# Designing a minibinder for a Halorussus DUF4188 domain-containing protein

Target sequence: MTDSSRETPDDGRIRAERTTAQLDGEFVVFVIGMRLNRLWKVHKWLPVAAAMPRMLRELDADPESGLLHHESLFGWRLLVSVQYWDSFEELRAYARDLDREHVPAWASYNESSAGTGDVGIFHETYVVEGDDYESLYNDMPRFGLGAAGRLRRADDEVETAGKRLGVADDDLLVGDDGRVGERY

Starting binder: FNLADLSEESVDIVTKAMDKFQKKNPDPTEDDFETFIEDVEEAYPNLPEDARELLEFVMDEAFS

Predicted complex (target, then binder):
């Protein structure tokens, strides 16, 4: 009997252990968000802020979109989406589809909000190659990069941030017993 | 309150009402905004609950 559920679908379960994420090859981290500098001017930010979650749900449902996972964060006056993409090409294709398929909110932002200080927008794109990343999750569900890729216990050859990044020990300021590295 | 759960109807209602309000009230007070919410509720007797929750959230967080 083959149980494909062993592929660890995201069930929200807390993993009471130290884990780290592993992905094969290149991936992209895309951080995009907005700051509601004048919160009461709802008409300037709401169409964009409401459209993004809907579009991400559609991408999540499409296994060929290249979106591996996303996290949406809402704080005091700050809306942030952290997205994990299989490649920059797929992220760029998505961005072009947004422009072409009309996101009226985006056009409204450019016309009414740009240069006023009322709404800030930003993005940051990181193309990650090889082993140029590390992560650590303590008592977390599958989250962030750990939801985009595979999780394993953060032990042995992946016990510390230095080991996960492949940094030689003489380049680290970490104790010999590794206690600092366990937290990091 | 969750932006991801807002209906398109509520986004449209609030966006249009707020645009009109800002044109008449370029520097609104808390009292101006409170009156605005009452006016929206009067103009839309069947105002969706998520739209009302959004306006009350903005009132609470934007004005002291």
């Amino acid at each position: 009997m083959t149980d494909s559920s062993r592929e660890t679908p995201d069930d929200g379960r807390i993993r009471a252990e130290r884990t780290t994420a592993q992905l094969d090859g290149e991936f992209v981290v895309f951080v995009i968000g907005m700051r509601l500098n004048r919160l009461w001017k709802v008409h300037k930010w709401l169409p964009v802020a409401a459209a993004m979650p809907r579009m991400l749900r559609e991408l999540d449902a499409d296994p060929e979109s290249g979106l591996l996972h996303h996290e949406s964060l809402f704080g005091w006056r700050l809306l942030v989406s952290v997205q994990y993409w299989d490649s920059f090409e797929e992220l760029r294709a998505y961005a072009r589809d947004l422009d072409r398929e009309h996101v009226p909110a985006w056009a409204s932002y450019n016309e009414s909000s740009a240069g006023t200080g009322d709404v800030g927008i930003f993005h940051e794109t990181y193309v990650v190659e090889g082993d140029d990343y590390e992560s650590l999750y303590n008592d977390m569900p599958r989250f962030g990069l750990g939801a985009a890729g595979r999780l394993r216990r953060a032990d042995d050859e992946v016990e510390t941030a230095g080991k996960r990044l492949g940094v030689a020990d003489d380049d680290l300021l970490v104790g010999d017993d590794g206690r600092v590295g366990e937290r990091y | 309150f969750n932006l991801a759960d807002l209906s398109e109807e509520s986004v449209d209602i609030v966006t249009k009402a707020m645009d009109k309000f800002q044109k008449k009230n370029p520097d609104p007070t808390e009292d101006d905004f409170e009156t605005f919410i009452e006016d929206v509720e009067e103009a839309y007797p069947n105002l969706p609950e998520d739209a009302r929750e959004l306006l009350e959230f903005v009132m609470d967080e934007a004005f002291s």

Every structure and outcome here is a computational prediction, not a laboratory measurement.

## Helix 3 and the N-terminal loop

Q: The binder's V58, in helix 3, rests against the target's W40 and V42. What does V58M do?

A: Predicted affinity decreases sharply, and the starting design is kept. The mutant has no reliable modelled pose, so its contacts cannot be read. The longer methionine may not fit the space that valine fills.

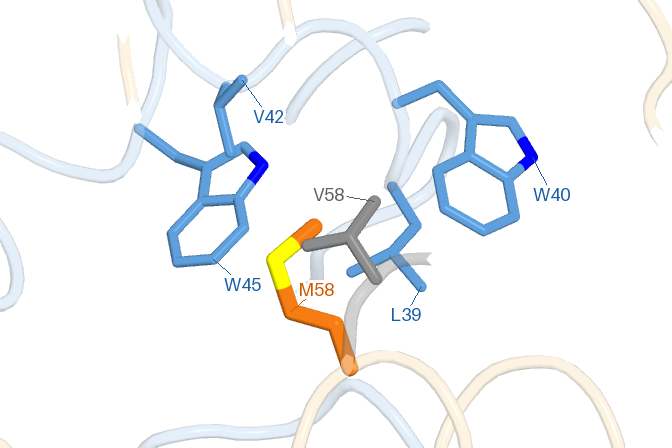
V58M beside target L39, W40, V42 and W45, with the old side chain gray, the new one orange and target residues blue. Dashes in these pictures mark polar contacts in a single prediction; the text follows the consensus of the predictions, so the two can differ.

Q: Binder A4, in the N-terminal loop, touches target P53 and makes a backbone hydrogen bond to R57. Binder D19, in helix 1, grazes target H43. How do A4G and D19A fare together?

A: Predicted affinity increases, and both changes are carried forward. G4 gives up P53 but keeps the bond to R57, while A19 settles against H43. A more flexible loop or a closer fit at H43 could be responsible.

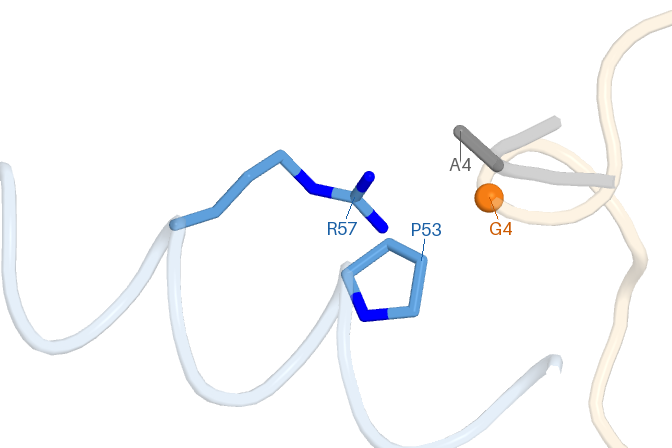
A4G with target P53 and R57.

Q: In helix 3, binder E61 now touches target L39, and binder A62 touches L39 and W40. What follows from E61I with A62I?

A: There is a large decrease in predicted affinity, so neither is kept. I61 still meets L39, but I62 touches only W40. The binder's N-terminal loop loses contacts with target W45, L79 and R54. A branched side chain replacing alanine may push the binder out of position, though either change could contribute.

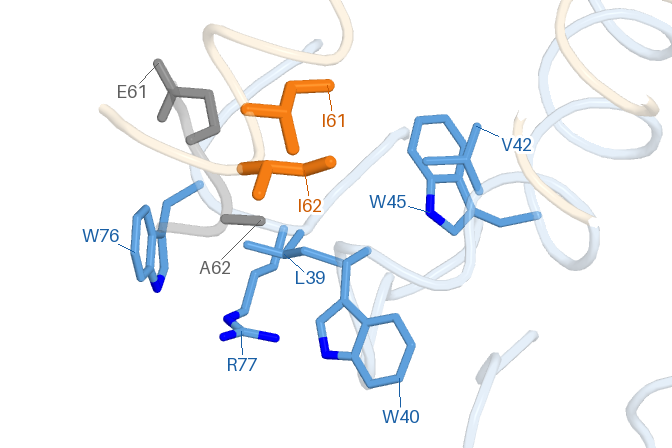
E61I and A62I near target L39, W40, W76 and R77.

## Helices 1 and 3 around the target's L39 to H43

Q: Binder M18, in helix 1, lies against target W40, V42 and H43. What happens with M18S?

A: This single change increases predicted affinity and joins the best design so far. S18 hydrogen-bonds to the backbone of V42 and H43 and to the H43 side chain. Binder T15, F33 and V58 gain contacts with target P47, W40 and W45, respectively. The hydroxyl probably satisfies backbone groups that methionine could only cover.

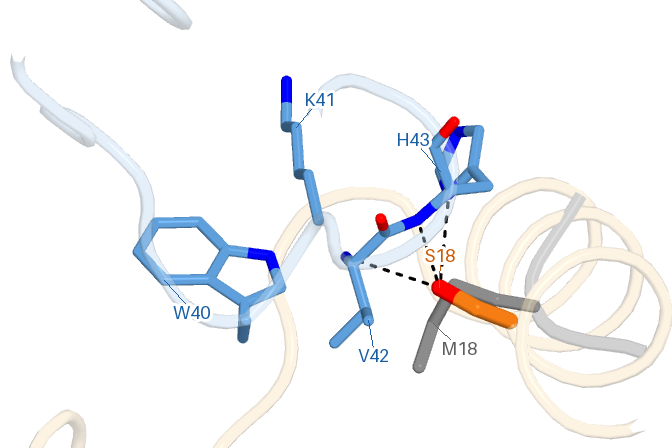
M18S with target W40, K41, V42 and H43.

Q: Binder T15 touches target H43 and P47, while binder A62 sits against target L39 and W40. What do T15E and A62F do?

A: Predicted affinity decreases greatly, and the pair is dropped. The pose shifts: E15 touches target A50 and forms a salt bridge with R54, F62 keeps only L39, and the binder's loop loses its backbone bonds to target R54 and R57. Crowding at 62 or the pull of the new charge may displace the binder.

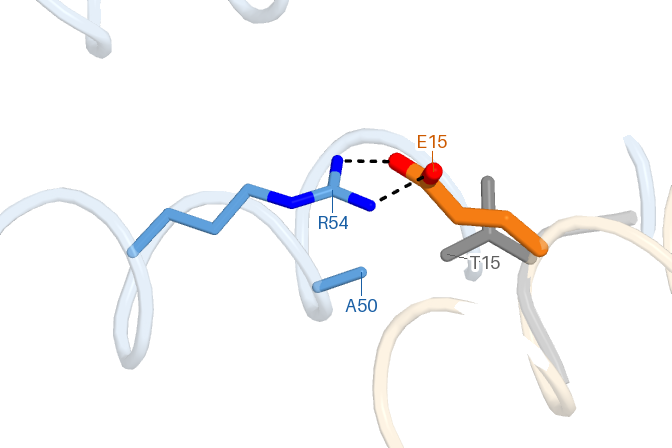
T15E with target A50 and R54, the old binder overlaid on the new pose.

Q: In helix 3, binder F57 contacts target F74, and binder E61 contacts target L39. What is the effect of F57Q with E61D?

A: Predicted affinity is about the same, and the best design so far stands. Both new residues lean on target W76, and D61 makes a backbone hydrogen bond to target R77. These contacts may offset those given up.

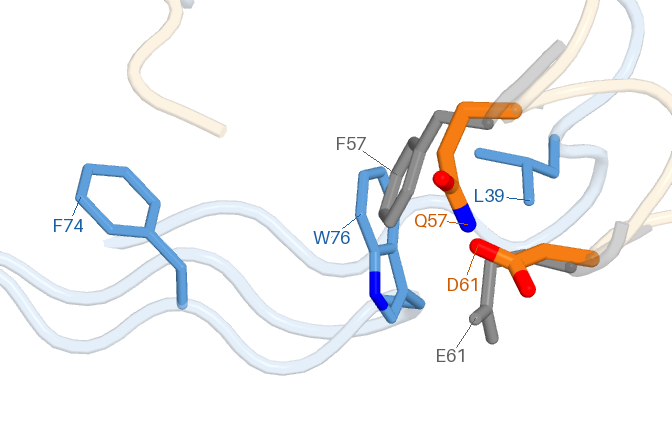
F57Q and E61D with target L39, F74 and W76.

Q: Binder Q22, in helix 1, touches target K41 and hydrogen-bonds to H43, while binder F57 meets target F74. How does a mutant with Q22D and F57W compare?

A: Its predicted affinity increases, so both changes are kept. D22 remains against K41 and H43, trading the hydrogen bond for a salt bridge with K41. W57 spans target L39 and F74. Charge pairing and the broader ring are both plausible causes, and this mutant cannot separate them.

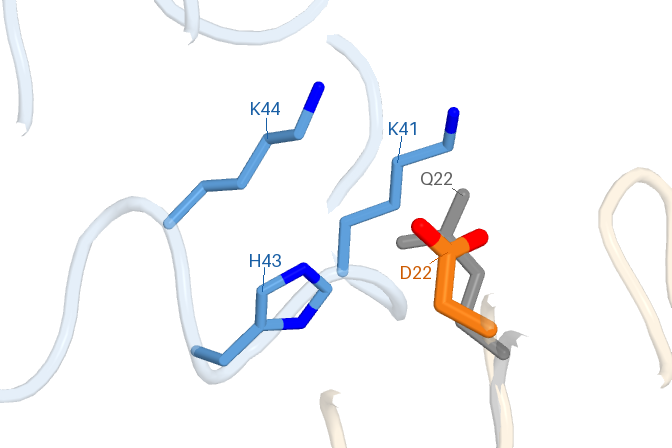
Q22D with target K41, H43 and K44.

## Helices 2 and 3 beside the target's L39 and W40

Q: Binder F33, in helix 2, rests on target W40. Binder E61 touches target L39 and has a backbone hydrogen bond to R77. What comes of F33L with E61V?

A: Predicted affinity decreases, and the mutant is set aside. L33 still reaches W40, and V61 touches target L39 and W76 without the R77 bond. Binder A62 loses L39, and binder F63 loses W40. Either change may unsettle the end of helix 3.

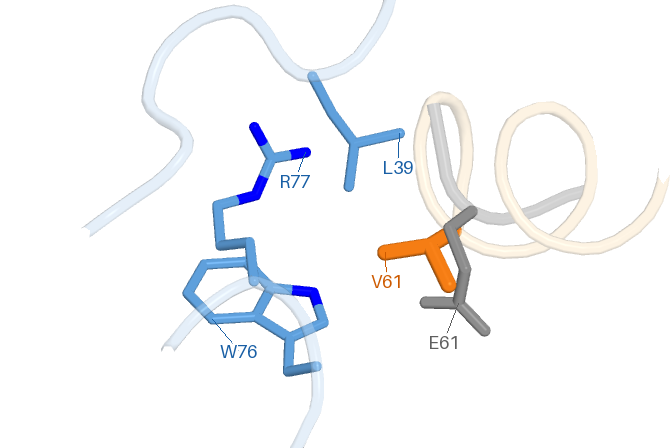
E61V with target L39, W76 and R77.

Q: What if binder E61, with its contacts to target L39 and R77, changes alone, as E61F?

A: Predicted affinity hardly moves, so E61 stays. F61 keeps the backbone bond to R77 but leaves L39, which suggests that this side-chain contact contributes little.

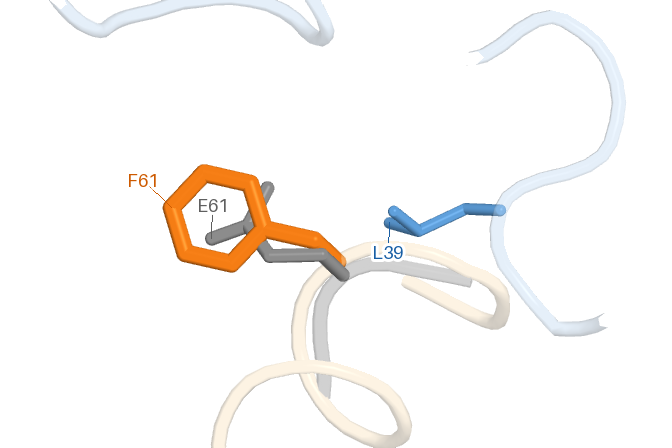
E61F beside target L39.

## Helix 1 and the N-terminal loop

Q: In helix 1, binder E8 only brushes target R54, and binder T15 lies against target H43 and P47. What do E8R and T15D bring?

A: Predicted affinity holds level, and neither is adopted. R8 lies against R54 despite their like charges, while D15 makes only faint contact. The side-chain hydrogen bond from binder S18 to H43 is lost, and binder D22 gains one. Small gains and losses may cancel.

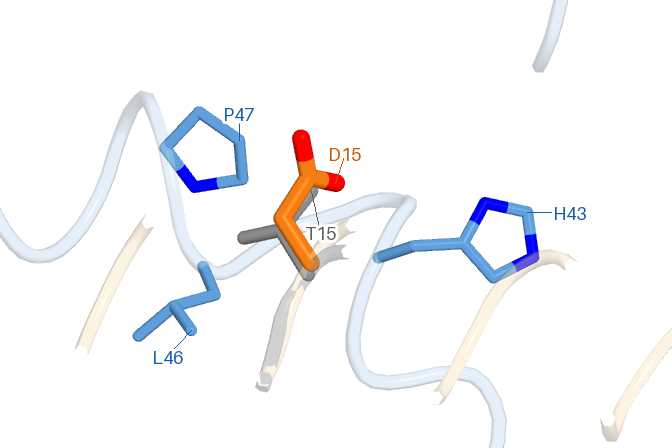
T15D with target H43, L46 and P47.

Q: Binder L3 nestles among target W45, F74 and L79, and binder T15 meets target H43 and P47. How about L3F with T15I?

A: Predicted affinity is essentially unchanged, so L3 and T15 remain. F3 exchanges F74 for target A49, and I15 keeps threonine's partners. Binder D5 gains a salt bridge with target R57, while binder W57 loses target L39. Both sites seem to accept larger nonpolar groups without a net benefit.

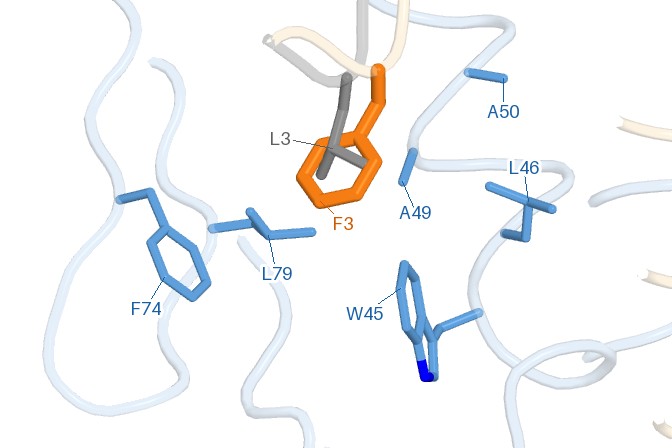
L3F among target W45, A49, F74 and L79.

## Around the target's L39 to K41 loop

Q: Binder D22 forms a salt bridge with target K41, and binder W57 covers target L39 and F74. What results from D22K with W57F?

A: The pair decreases predicted affinity and is not kept. K22 touches target W40 and H43 but has no salt bridge, and F57 reaches only F74. Placing a positive charge near K41 is a likely cost, although the smaller ring may share the blame.

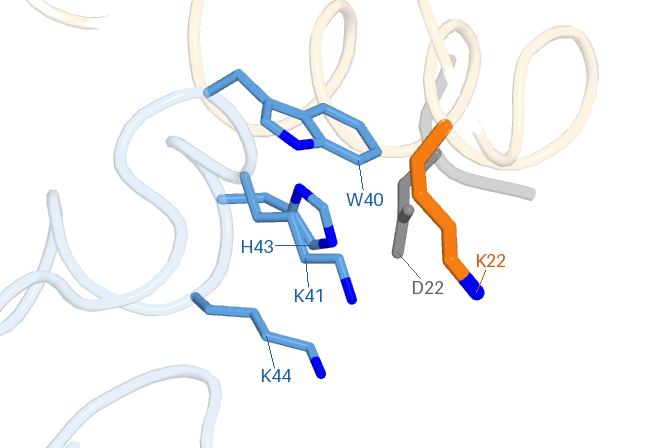
D22K with target W40, K41, H43 and K44.

Q: Binder F33 contacts target W40, and binder A62 contacts target L39. Where do F33A and A62Y lead?

A: Predicted affinity decreases steeply, and both are discarded. A33 has no stable target contact, and Y62 meets W40 while binder F63 loses it. Removing the ring at 33, adding bulk at 62, or both probably disrupts the fit around W40.

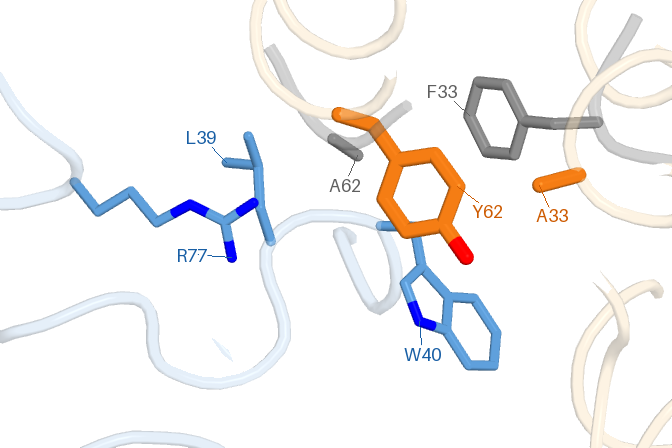
F33A and A62Y with target L39, W40 and R77.

Q: Binder E61 touches target L39 and has its backbone bond to R77. What does removing its charge with E61Q do?

A: Predicted affinity stays much the same, and E61 is retained. Q61 keeps L39 but lacks the R77 bond, so neither the charge nor that bond appears essential.

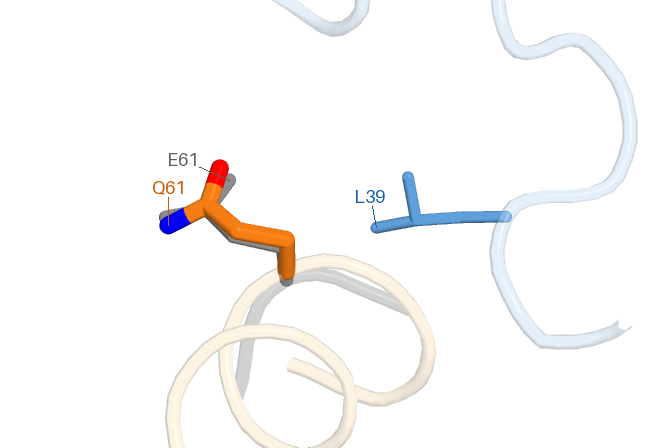
E61Q beside target L39.

## Backbone bonds and the patch around the target's F74

Q: In the binder's loop, L3 touches target W45, F74 and L79, and L6 makes a backbone hydrogen bond to target R54. What happens with L3D and L6V?

A: There is no clear shift in predicted affinity, and the loop is left as it was. Both new residues only skim the target, and the backbone bonds to R54 and R57 disappear. Binder V11 gains target P47. The contacts do not readily explain this tolerance; the loop may simply contribute little.

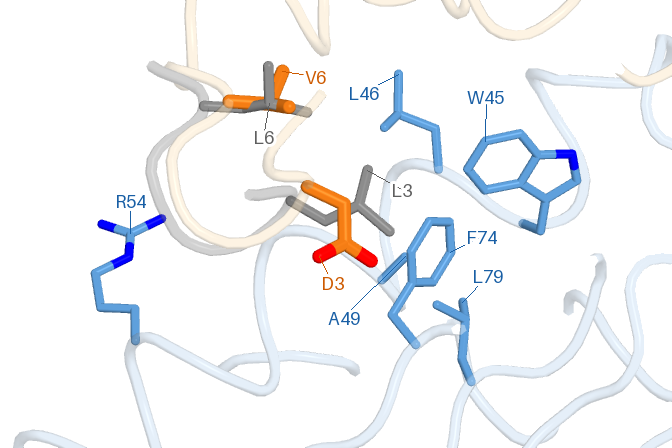
L3D and L6V near target W45, R54, F74 and L79.

Q: Binder S18 hydrogen-bonds to the backbone of target V42 and H43, and binder W57 rests on target L39 and F74. How do S18Q and W57E perform?

A: Predicted affinity is about level, so neither is carried forward. Q18 keeps both backbone bonds and adds one to target W40, while E57 moves to target W76. Glutamine may fill serine's role, or a gain at one position may hide a loss at the other.

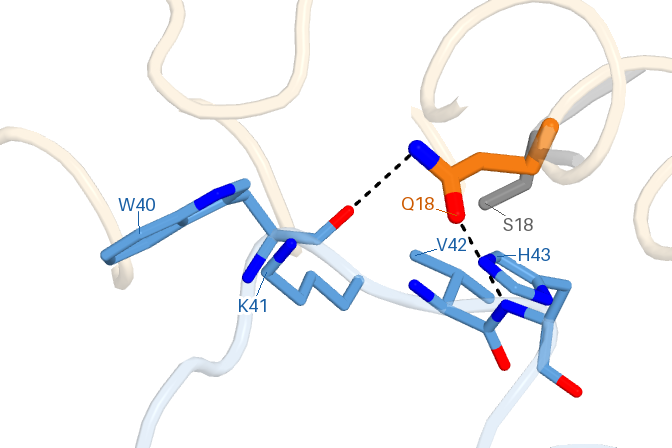
S18Q with target W40, K41, V42 and H43.

## The whole interface

The best design overall carries A4G, M18S, D19A, Q22D and F57W. Its predicted affinity is far higher than that of the starting binder, and its interface is modelled with confidence.

Final binder: FNLGDLSEESVDIVTKASAKFDKKNPDPTEDDFETFIEDVEEAYPNLPEDARELLEWVMDEAFS

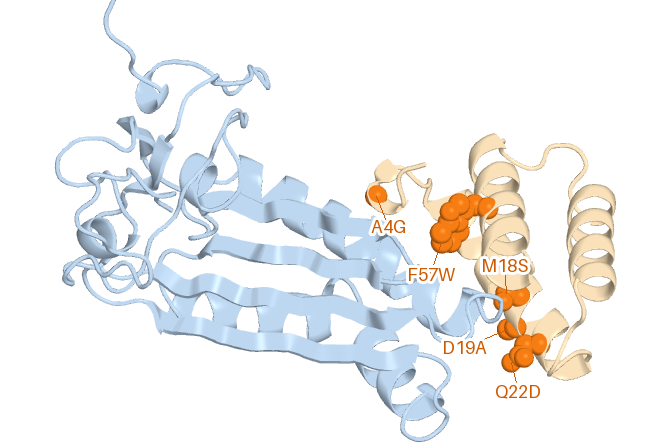
The final complex, with the target pale blue, the binder pale orange and side chains that differ from the start as orange spheres.

The predictions favor a binder that surrounds the target's L39 to P47 stretch with nonpolar side chains and a few well-placed polar ones. The clearest evidence is at binder position 18, which suits a side chain able to hydrogen-bond to the backbone of target V42 and H43. The predictions also favor binder D22, opposite target K41, together with W57, and G4 together with A19. These gains belong to pairs, and tryptophan at 57 does not appear indispensable.

For the nonpolar core, the predictions favor keeping binder V58 compact, A62 small and F33 aromatic against target W40. Binder V11, V14 and L54 cover target L46, though none is varied here. Binder positions 3, 6, 8, 15 and 61 each accept some changes with little predicted effect.

The changes to avoid are methionine at binder position 58 and, judging only from paired changes, bulk at 62, a smaller side chain at 33 and a positive charge at 22.